# Antibody replacements against 3-hydroxyanthranilate 3,4-dioxygenase

The antibody covers a patch of 3-hydroxyanthranilate 3,4-dioxygenase made of a helix near the N-terminus and the neighbouring strands and loops. The surface is rich in acidic residues and arginines, with a few nonpolar side chains among them. All structures and outcomes here come from computation, and none has been measured.

Target sequence: MRELKPFNFREWIDQHRHLLKPPVCNKQVFEDTEFIIMVVGGPNRRKDYHYDEGEEFFYQIEGDMVLKIMEDGKPKDIRIREGDIFLLPPRIPHSPQRFADTVGLVIERKRRPSEKDGLLWYCDNCSNLLYEEYFQLENIEKDLPPVFERFYSSKENRTCKKCGTVMEVP

Starting antibody Fv: VH: EVQLLESGGGLVQPGGSLRLSCAASGFDVEGHRLSWVRQAPGKGLEWVSAIRGSDDETYYADSVKGRFTISRDNSKNTLYLQMNSLRAEDTAVYYCAKFGLTRHYWGQGTLVTVSS VL: DIQMTQSPSSLSASVGDRVTITCRASQSIGNDLNWYQQKPGKAPKLLIYAASRRQSGVPSRFSGSGSGTDFTLTISSLQPEDFATYYCQQQGSNGRVTFGQGTKVEIK

The two are predicted to dock like this:
């Protein structure tokens, strides 16, 4: 049985700040829960977009972030300023951009067995879809790296079929 | 570790101009709220200006509005304060500062003296 | 704009004394009140954040209390290195910052 005892969130964040920077950049506040509550740092400038069937809640505790989304085939930047909250609707491809020494809170829900997550890449030049892969997310540490490997190891996948631009491997 | 280092202070005549710099390390000036605070000799701390995170929204104390401009250069990771139409009452040590949720950082300060 | 009124403006005390400094905000600020220590020729140093939380490395003789409009910094047993000027500080949502006028703590 989990002990029912509140703790101070600001102190918890200070104790875990070393995990809020590369290579880790995040820490779950509670383990094995229906709500997935994460504290996320930076820097992190990713080109992949994530897709899931649930809502995602964002709160910037220290500093800003930019959430890139894909809306009607066009990229859009949503600035989430220090102190702002934002609720992302389901099934919108999104790519968080985070600055060094920032602290954000992200809340998601546990996936249902029938749901799949996705990773997507879009052309830097014309926003044409380069690659998409959907999978059942059971373990973020094990399930995501093979998808990144499949995309980045293939020059064919990284080459835009509309304009010919080739995305570089990071 | 977060560090801030001011430079560019000196002696200037009334009506003159001066630009202060604050070199930052340990964080990206892009994405963070940063402030200038000054302290006249023998006096207390006075907030001067702030610039917000990624959108470059700026704020000024009434005593400097229209004369001072805060800005940053993300490629150099540096904060600036352009001071125009300087007056004797602007004489102070100028600090750059980062005021976070639980951790605050200050530079060493740079002295600006406005005198004929 | 929120005004911060600090009291007293100065005080004299001996090593070992208990020192109390107060700060009053012109409107409620919850617990968003910080305390700073400043020594001559040095930048201010954060002692207390969120009204009552000690910053890392700050001795346990420093404590803060209060919420809303009335706040107190207490030094339970004054040490030689504690002779300095103390400021309370509040930060608005738009990045504006307000300091109290300061309290100079001097050796008796």
């Amino acid at each position: 049985m989990r002990e029912l005892k509140p703790f101070n969130f600001r102190e918890w964040i200070d104790q875990h700040r070393h995990l809020l920077k590369p290579p880790v950049c995040n820490k779950q506040v509670f383990e094995d829960t229906e709500f997935i509550i994460m504290v996320v740092g930076g820097p992190n400038r990713r080109k992949d977009y994530h897709y899931d069937e649930g809502e995602e809640f964002f709160y910037q505790i220290e500093g800003d972030m930019v959430l890139k989304i894909m809306e009607d085939g066009k990229p859009k930047d949503i600035r989430i300023r220090e102190g702002d909250i934002f609720l992302l609707p389901p099934r919108i491809p999104h790519s968080p951009q985070r600055f060094a020494d920032t602290v954000g809170l992200v809340i998601e829900r546990k996936r249902r067995p029938s749901e799949k997550d996705g990773l997507l890449w879009y052309c830097d030049n014309c926003s044409n879809l380069l690659y998409e892969e959907y999978f059942q997310l059971e373990n973020i540490e094990k399930d995501l790296p093979p998808v990144f490997e499949r995309f980045y190891s293939s020059k064919e996948n990284r080459t835009c079929k509309k304009c010919g631009t080739v995305m570089e491997v990071p | 570790e977060v560090q801030l280092l001011e430079s560019g202070g000196g002696l200037v005549q009334p009506g003159g101009s001066l630009r202060l710099s604050c070199a930052a390390s340990g964080f990206d000036v892009e994405g963070h709220r940063l402030s200038w605070v000054r302290q006249a000799p023998g006096k207390g701390l006075e907030w001067v200006s702030a610039i917000r995170g990624s959108d470059d929204e700026t704020y000024y104390a009434d005593s400097v509005k229209g004369r001072f401009t805060i800005s940053r250069d993300n490629s150099k990771n540096t904060l600036y304060l352009q001071m125009n139409s300087l007056r004797a009452e602007d004489t102070a040590v100028y600090y750059c500062a980062k005021f976070g949720l639980t951790r605050h950082y200050w530079g060493q300060g740079t002295l600006v003296t406005v005198s004929s | 704009d929120i005004q911060m009124t600090q009291s007293p403006s100065s005080l004299s005390a001996s090593v070992g004394d208990r020192v109390t400094i107060t700060c009053r905000a012109s409107q409620s600020i919850g617990n968003d009140l910080n305390w700073y220590q400043q020594k001559p020729g040095k930048a201010p140093k954060l002692l207390i954040y969120a009204a009552s939380r000690r910053q890392s490395g700050v001795p346990s003789r420093f404590s803060g209390s209060g919420s809303g409009t009335d706040f107190t910094l207490t030094i339970s047993s004054l040490q030689p290195e504690d002779f300095a000027t103390y400021y309370c500080q509040q930060q608005g949502s738009n990045g504006r910052v307000t300091f109290g006028q300061g309290t100079k703590v001097e050796i008796k």

The prefixes H: and L: mark the antibody's heavy and light chains, and unprefixed residues belong to the target. Numbering is sequential along each chain. Each mutant is built on and compared with the reference, the best design so far, which is initially the starting Fv.

## The light chain and the target helix

The first mutant is L:R53K. In CDR-L2, L:Arg53 lies against Asn8 and forms a salt bridge with Glu11. Predicted affinity is essentially unchanged, and the reference stays. Lysine keeps the salt bridge but loses Asn8, which suggests that this contact contributes little.

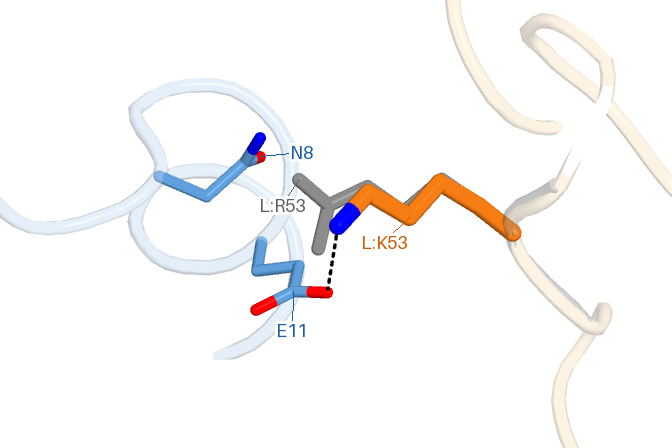
L:R53K beside Asn8 and Glu11, with the old side chain in gray, the new one in orange and target residues in blue. In every panel, a dashed line is a polar contact in that particular model; the text follows the consensus of the predictions, so the two can differ.

L:D32E lengthens a CDR-L1 aspartate that only grazes Arg10. The replacement is expected to enhance affinity, and this mutant becomes the reference. L:Glu32 forms a salt bridge with Arg10, probably because the extra methylene brings the same negative charge within reach.

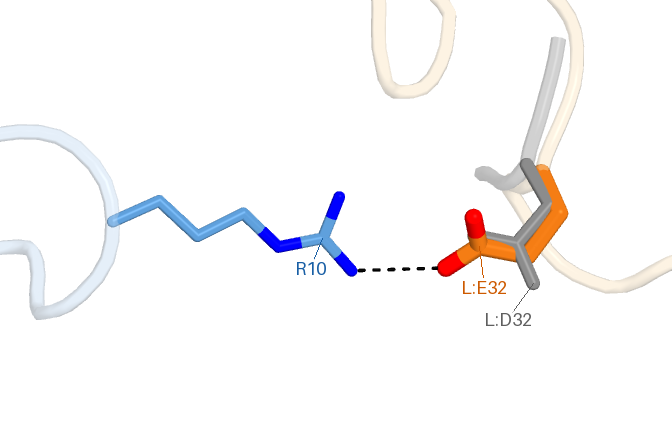
L:D32E with Arg10.

H:R52K + L:Y49F pairs two conservative replacements. H:Arg52 in CDR-H2 rests on Arg81 and hydrogen-bonds to the Glu82 backbone, while the framework residue L:Tyr49 packs against Arg10. The pair is expected to reduce affinity greatly and is dropped. L:Phe49 still meets Arg10, but H:Lys52 has no lasting contact. Lysine lacks the flat guanidinium group that can both stack on another arginine and donate several hydrogen bonds. That is a plausible cause, although the missing tyrosine hydroxyl may also matter.

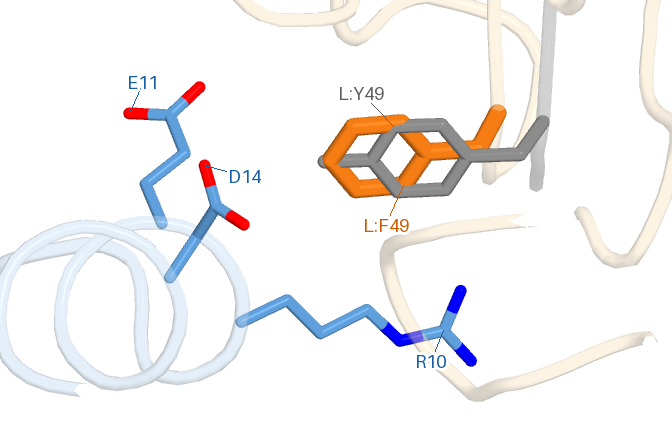
L:Y49F with Arg10, Glu11 and Asp14.

L:R53S removes the charge that pairs with Glu11, along with the long side chain that reaches Asn8. Affinity is expected to stay about level, so arginine is retained. Serine touches Glu11 and hydrogen-bonds to it, and H:Lys98 gains a salt bridge with Glu62. A positive charge at L:53 appears dispensable.

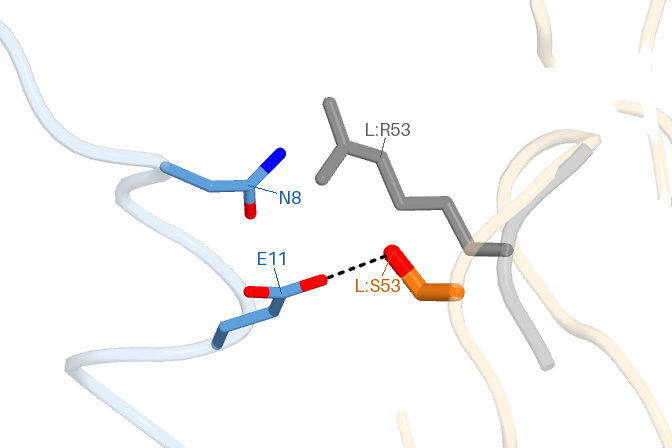
L:R53S with Asn8 and Glu11.

## CDR-H3 and its neighbours

The next mutant is H:G26T + H:D28L + H:R103Q + L:Y49D. In CDR-H1, H:Gly26 brushes Asp101, and H:Asp28 touches Ala100 and hydrogen-bonds to its backbone. H:Arg103 in CDR-H3 pairs with Asp14 and lies along Arg17, and L:Tyr49 rests on Arg10. Together the replacements are expected to reduce affinity sharply, and none is kept.

The antibody shifts on the target. H:Thr26 makes no steady contact, H:Leu28 touches Ala100 and bonds to Asp101 through its backbone, H:Gln103 moves to Glu62, and L:Asp49 hardly reaches Arg10. Both H:Arg33 and H:Arg52 lose Glu82. The disturbance is widespread and cannot be assigned to one replacement.

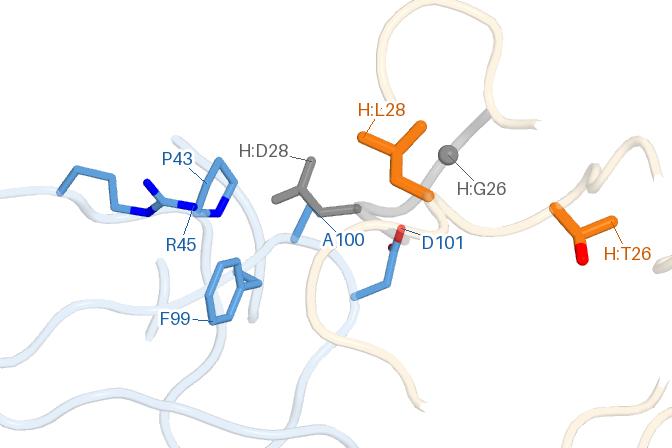
H:D28L and H:G26T with Phe99, Ala100 and Asp101.

In H:T102K + L:Y49F, both original residues pack against Arg10, and H:Thr102 also sits on Asp14 and hydrogen-bonds to Asp14 and Arg17. A large reduction in affinity is expected, and the reference stands. H:Lys102 gains a salt bridge with Asp14, but neither new residue holds on to Arg10, and H:Leu101 loses Ile61. A long cation may fit poorly between two target arginines. However, L:Y49F is present in this mutant and in the earlier pair, so its share remains unresolved.

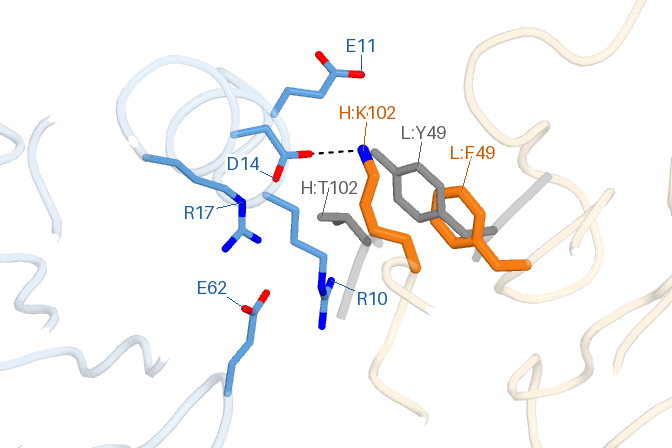
H:T102K and L:Y49F with Arg10, Asp14 and Arg17.

H:L101I changes a CDR-H3 leucine that packs against Arg10, Ile61 and Glu62 and makes a backbone hydrogen bond to Glu62. This is expected to reduce affinity, so leucine stays. Isoleucine keeps all of those contacts, and only the distant packing of H:Asp55 on Arg81 disappears. The contacts offer little explanation, though branching next to the backbone might strain the loop.

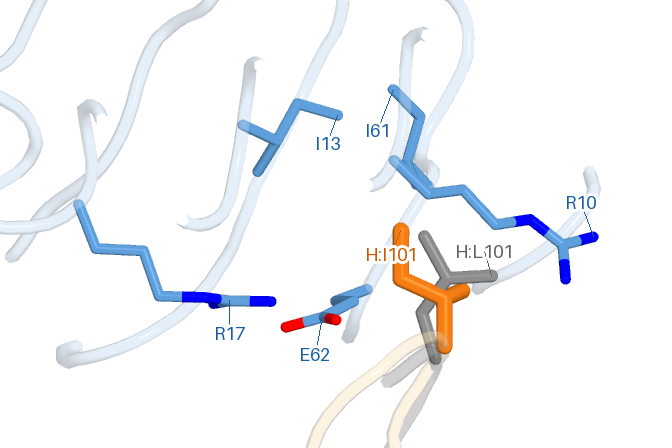
H:L101I with Arg10, Ile61 and Glu62.

H:Y59F + L:Y49H alters two tyrosines, the first at the fringe of Arg81 and the second against Arg10. No clear change in affinity is expected, and the pair is not adopted. H:Phe59 has no steady partner, and L:His49 only skims Arg10. The H:Leu101 backbone bond to Glu62 and the H:Arg103 salt bridge with Asp14 also disappear. Neither tyrosine seems indispensable, and the design apparently tolerates some loosening around CDR-H3.

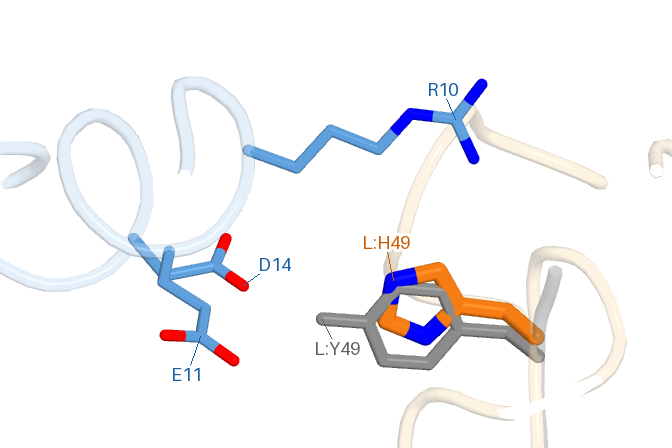
L:Y49H with Arg10, Glu11 and Asp14.

## The heavy-chain loops over the target's strands and turns

H:G31Y + H:H32Y + H:D55Y + H:Y59Q spans CDR-H1 and CDR-H2. H:Gly31 makes a backbone-to-backbone hydrogen bond with Asp64, and H:His32 bonds to the Ala100 backbone while touching Asp101 and Thr102. H:Asp55 lies against Arg79 and pairs with Arg81, which H:Tyr59 just reaches. The combination is expected to reduce affinity severely and is discarded. No reliable bound arrangement emerges, so new contacts cannot be described. Crowding is a reasonable guess, particularly where tyrosine replaces a glycine so close to the target backbone.

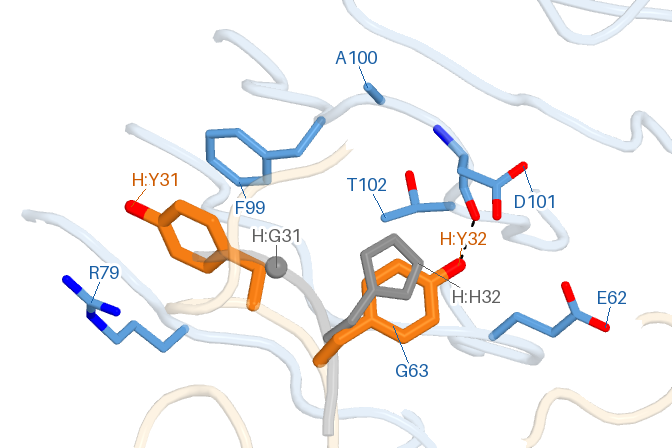
H:H32Y and H:G31Y with Phe99, Ala100, Asp101 and Thr102.

H:F27M + H:L101F replaces the phenylalanine against Asp101 and the leucine against Arg10, Ile61 and Glu62. Expected affinity is about the same, leaving the reference in place. Both new side chains keep their predecessors' contacts. Nearby, H:Lys98 switches its salt bridge from Asp101 to Glu62, and H:Thr102 loses its hydrogen bond to Asp14. Position H:101 seems to have room for a ring, so the result with isoleucine more likely reflects shape than bulk.

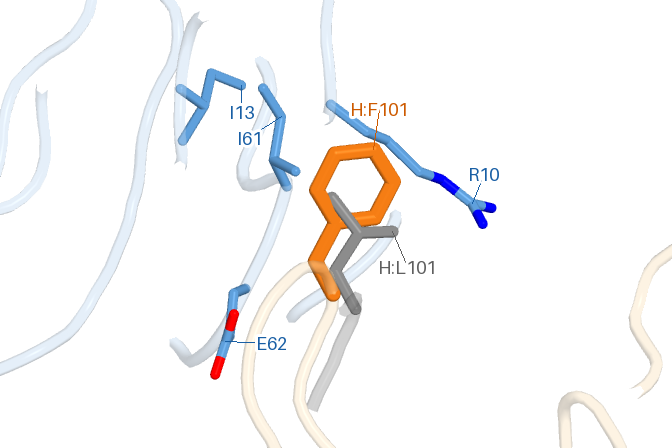
H:L101F with Arg10, Ile13, Ile61 and Glu62.

H:S54D + H:R103V acts on two loops. H:Ser54 hydrogen-bonds to Asp64 through both backbone and side chain and touches Phe99, while H:Arg103 pairs with Asp14 beside Arg17. The mutant is expected to reduce affinity substantially and is set aside. Its placement on the target is too uncertain to show contacts. Either an acid facing Asp64 or the loss of the long, charged arginine could contribute.

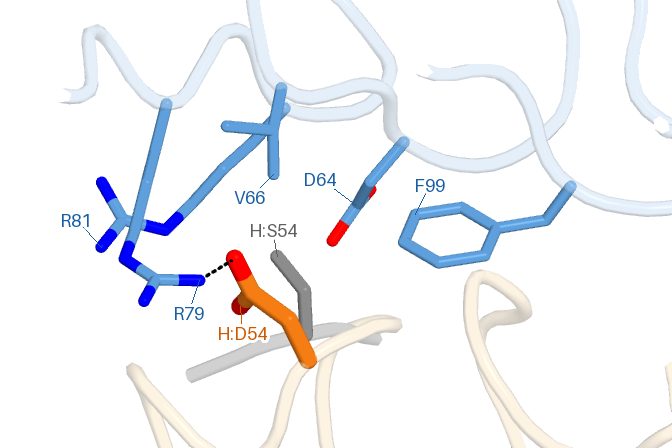
H:S54D with Asp64, Arg79, Arg81 and Phe99.

H:S54D alone replaces the same serine beside Asp64 and Phe99. It is expected to leave affinity roughly unchanged and is not carried forward. The aspartate sits loosely near Asp64, Arg79 and Arg81. H:Asp55 loses Arg81, while the backbones of H:Glu30 and H:Gly53 gain hydrogen bonds to Arg79, perhaps in compensation. The previous mutant's large loss therefore points to H:R103V, alone or in combination with the aspartate.

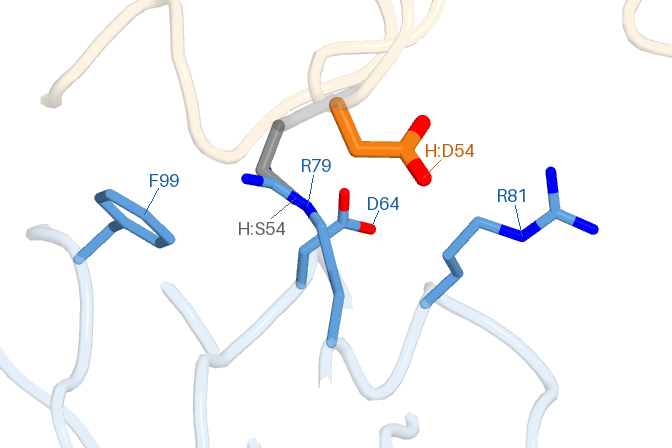
H:S54D with Asp64, Arg79, Arg81 and Phe99.

Next comes H:E30P + H:S54L + H:D55G + L:Q91K. H:Glu30 touches Phe99, H:Ser54 meets Asp64 and Phe99, and H:Asp55 engages Arg79 and Arg81. L:Gln91 in CDR-L3 has no steady partner. This set is expected to enhance affinity, and all four replacements enter the reference.

H:Leu54 keeps the backbone bond to Asp64 and packs against Asp64, Val66, Arg79 and Phe99, covering a partly nonpolar patch that serine is too small to fill. H:Gly55 makes no lasting contact, but H:Asp56 takes over the salt bridge with Arg81, and the H:Gly53 backbone bonds to Asp64. L:Lys91 pairs with Glu82. H:Pro30 stays on Phe99, although H:Phe27 and H:Asp28 lose their hold on Asp101 and Ala100. The leucine packing and the lysine salt bridge are likely contributors, but neither is tested alone.

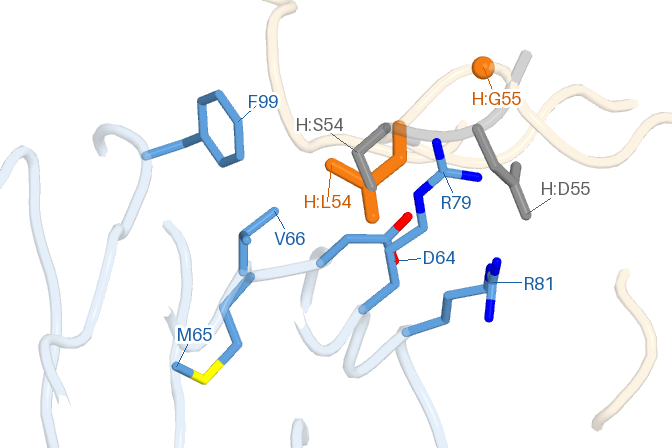
H:S54L and H:D55G with Asp64, Val66, Arg79, Arg81 and Phe99.

## The rim of the interface and the helix face

L:R53T revisits the arginine that touches Asn8 and pairs with Glu11. Little change in affinity is expected, and the reference keeps arginine. Threonine simply rests against Glu11. With lysine, serine and threonine all tolerated, this salt bridge probably adds little, as is common for charge pairs exposed to water.

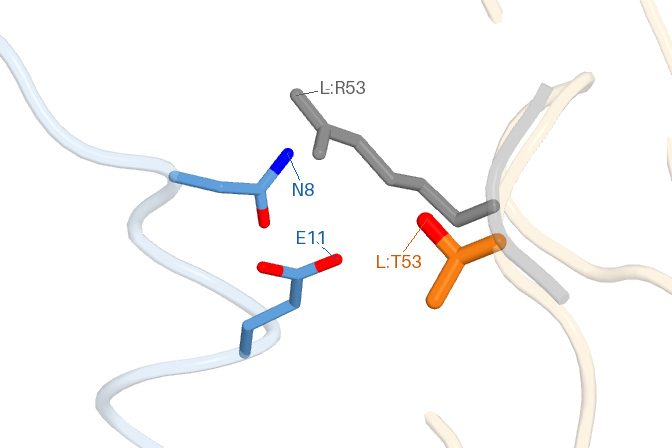
L:R53T with Asn8 and Glu11.

H:V29L + H:P30E enlarges a CDR-H1 valine with no steady target contact and restores glutamate in place of the proline on Phe99. The pair is expected to enhance affinity and becomes the reference. H:Glu30 keeps Phe99 and forms a salt bridge with Arg45, and H:Phe27 regains Asp101. H:Leu29 itself stays clear of the target. Because the starting design has H:Glu30 without that salt bridge, the leucine or the earlier replacements may help position the loop.

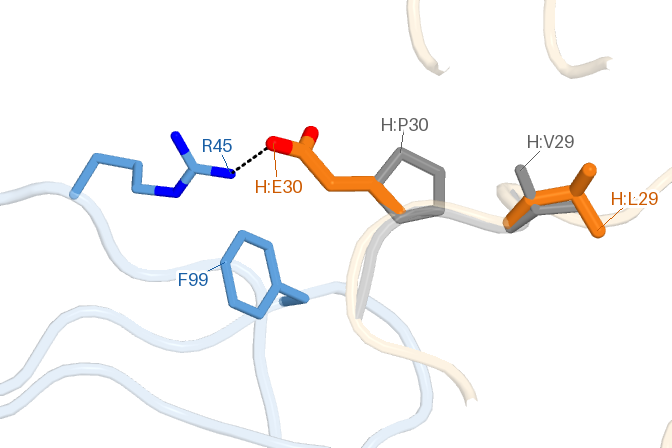
H:P30E and H:V29L with Arg45 and Phe99.

H:G31V + H:T102P replaces the glycine bonded to the Asp64 backbone and the threonine that packs against Arg10 and Asp14 and hydrogen-bonds to Asp14. The pair is expected to reduce affinity greatly and is not kept. H:Val31 retains the backbone bond and touches Phe99, but H:Glu30 loses Phe99 and H:Gly53 loses Asp64. H:Pro102, which cannot donate a hydrogen bond, keeps only its packing on Asp14. Crowding in CDR-H1 and a poorer fit to the helix are both plausible.

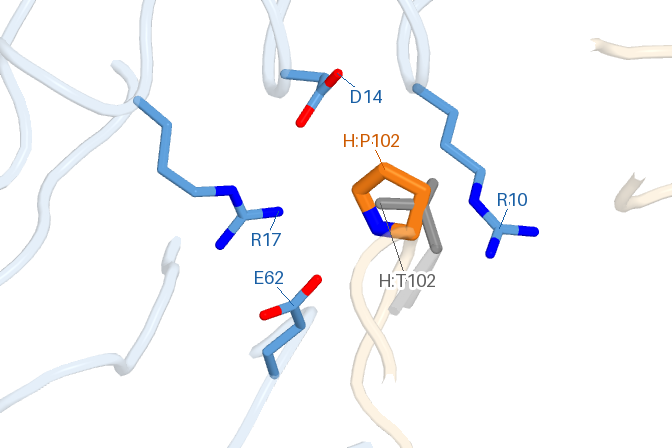
H:T102P with Arg10, Asp14 and Arg17.

## What the target wants from a binder

The best design is the reference reached with H:V29L + H:P30E. It differs from the start by H:V29L + H:S54L + H:D55G + L:D32E + L:Q91K and is expected to have much higher affinity, with a confidently modelled interface.

Final Fv: VH: EVQLLESGGGLVQPGGSLRLSCAASGFDLEGHRLSWVRQAPGKGLEWVSAIRGLGDETYYADSVKGRFTISRDNSKNTLYLQMNSLRAEDTAVYYCAKFGLTRHYWGQGTLVTVSS VL: DIQMTQSPSSLSASVGDRVTITCRASQSIGNELNWYQQKPGKAPKLLIYAASRRQSGVPSRFSGSGSGTDFTLTISSLQPEDFATYYCQQKGSNGRVTFGQGTKVEIK

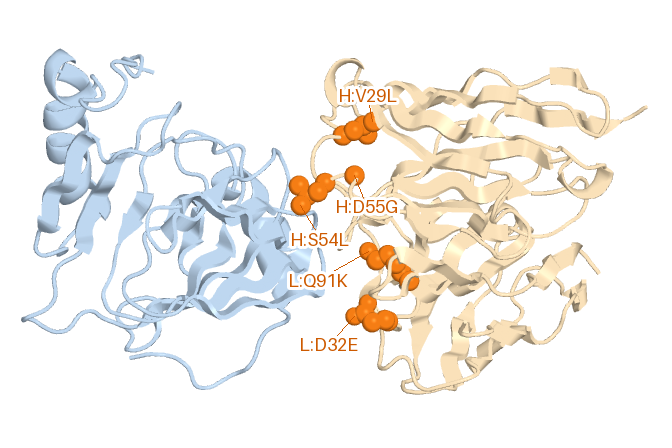
The final complex, with the target in pale blue, the antibody in pale orange and side chains that differ from the start as orange spheres.

On the helix, the predictions favor an acid at L:32 long enough to reach Arg10, the only gain traced to a single replacement. They also favor leucine, or possibly phenylalanine, at H:101 against Arg10, Ile61 and Glu62, and the small hydrogen-bonding threonine at H:102 beside Asp14.

Over the strands and loops, the favored design places leucine at H:54 on Val66 and Phe99, followed by glycine at H:55. Charged partners surround it: H:Glu30 for Arg45, H:Asp56 for Arg79 and Arg81, and H:Arg33 with L:Lys91 for Glu82. H:Gly31, H:His32 and H:Arg52 hydrogen-bond to the target backbone. Position L:53 accepts varied polar side chains.

The predictions argue against isoleucine at H:101. They also suggest caution about enlarging H:Gly31, replacing H:Thr102 or H:Arg103, shortening H:Arg52, or putting phenylalanine or aspartate at L:49, although that evidence comes only from mutants with several replacements.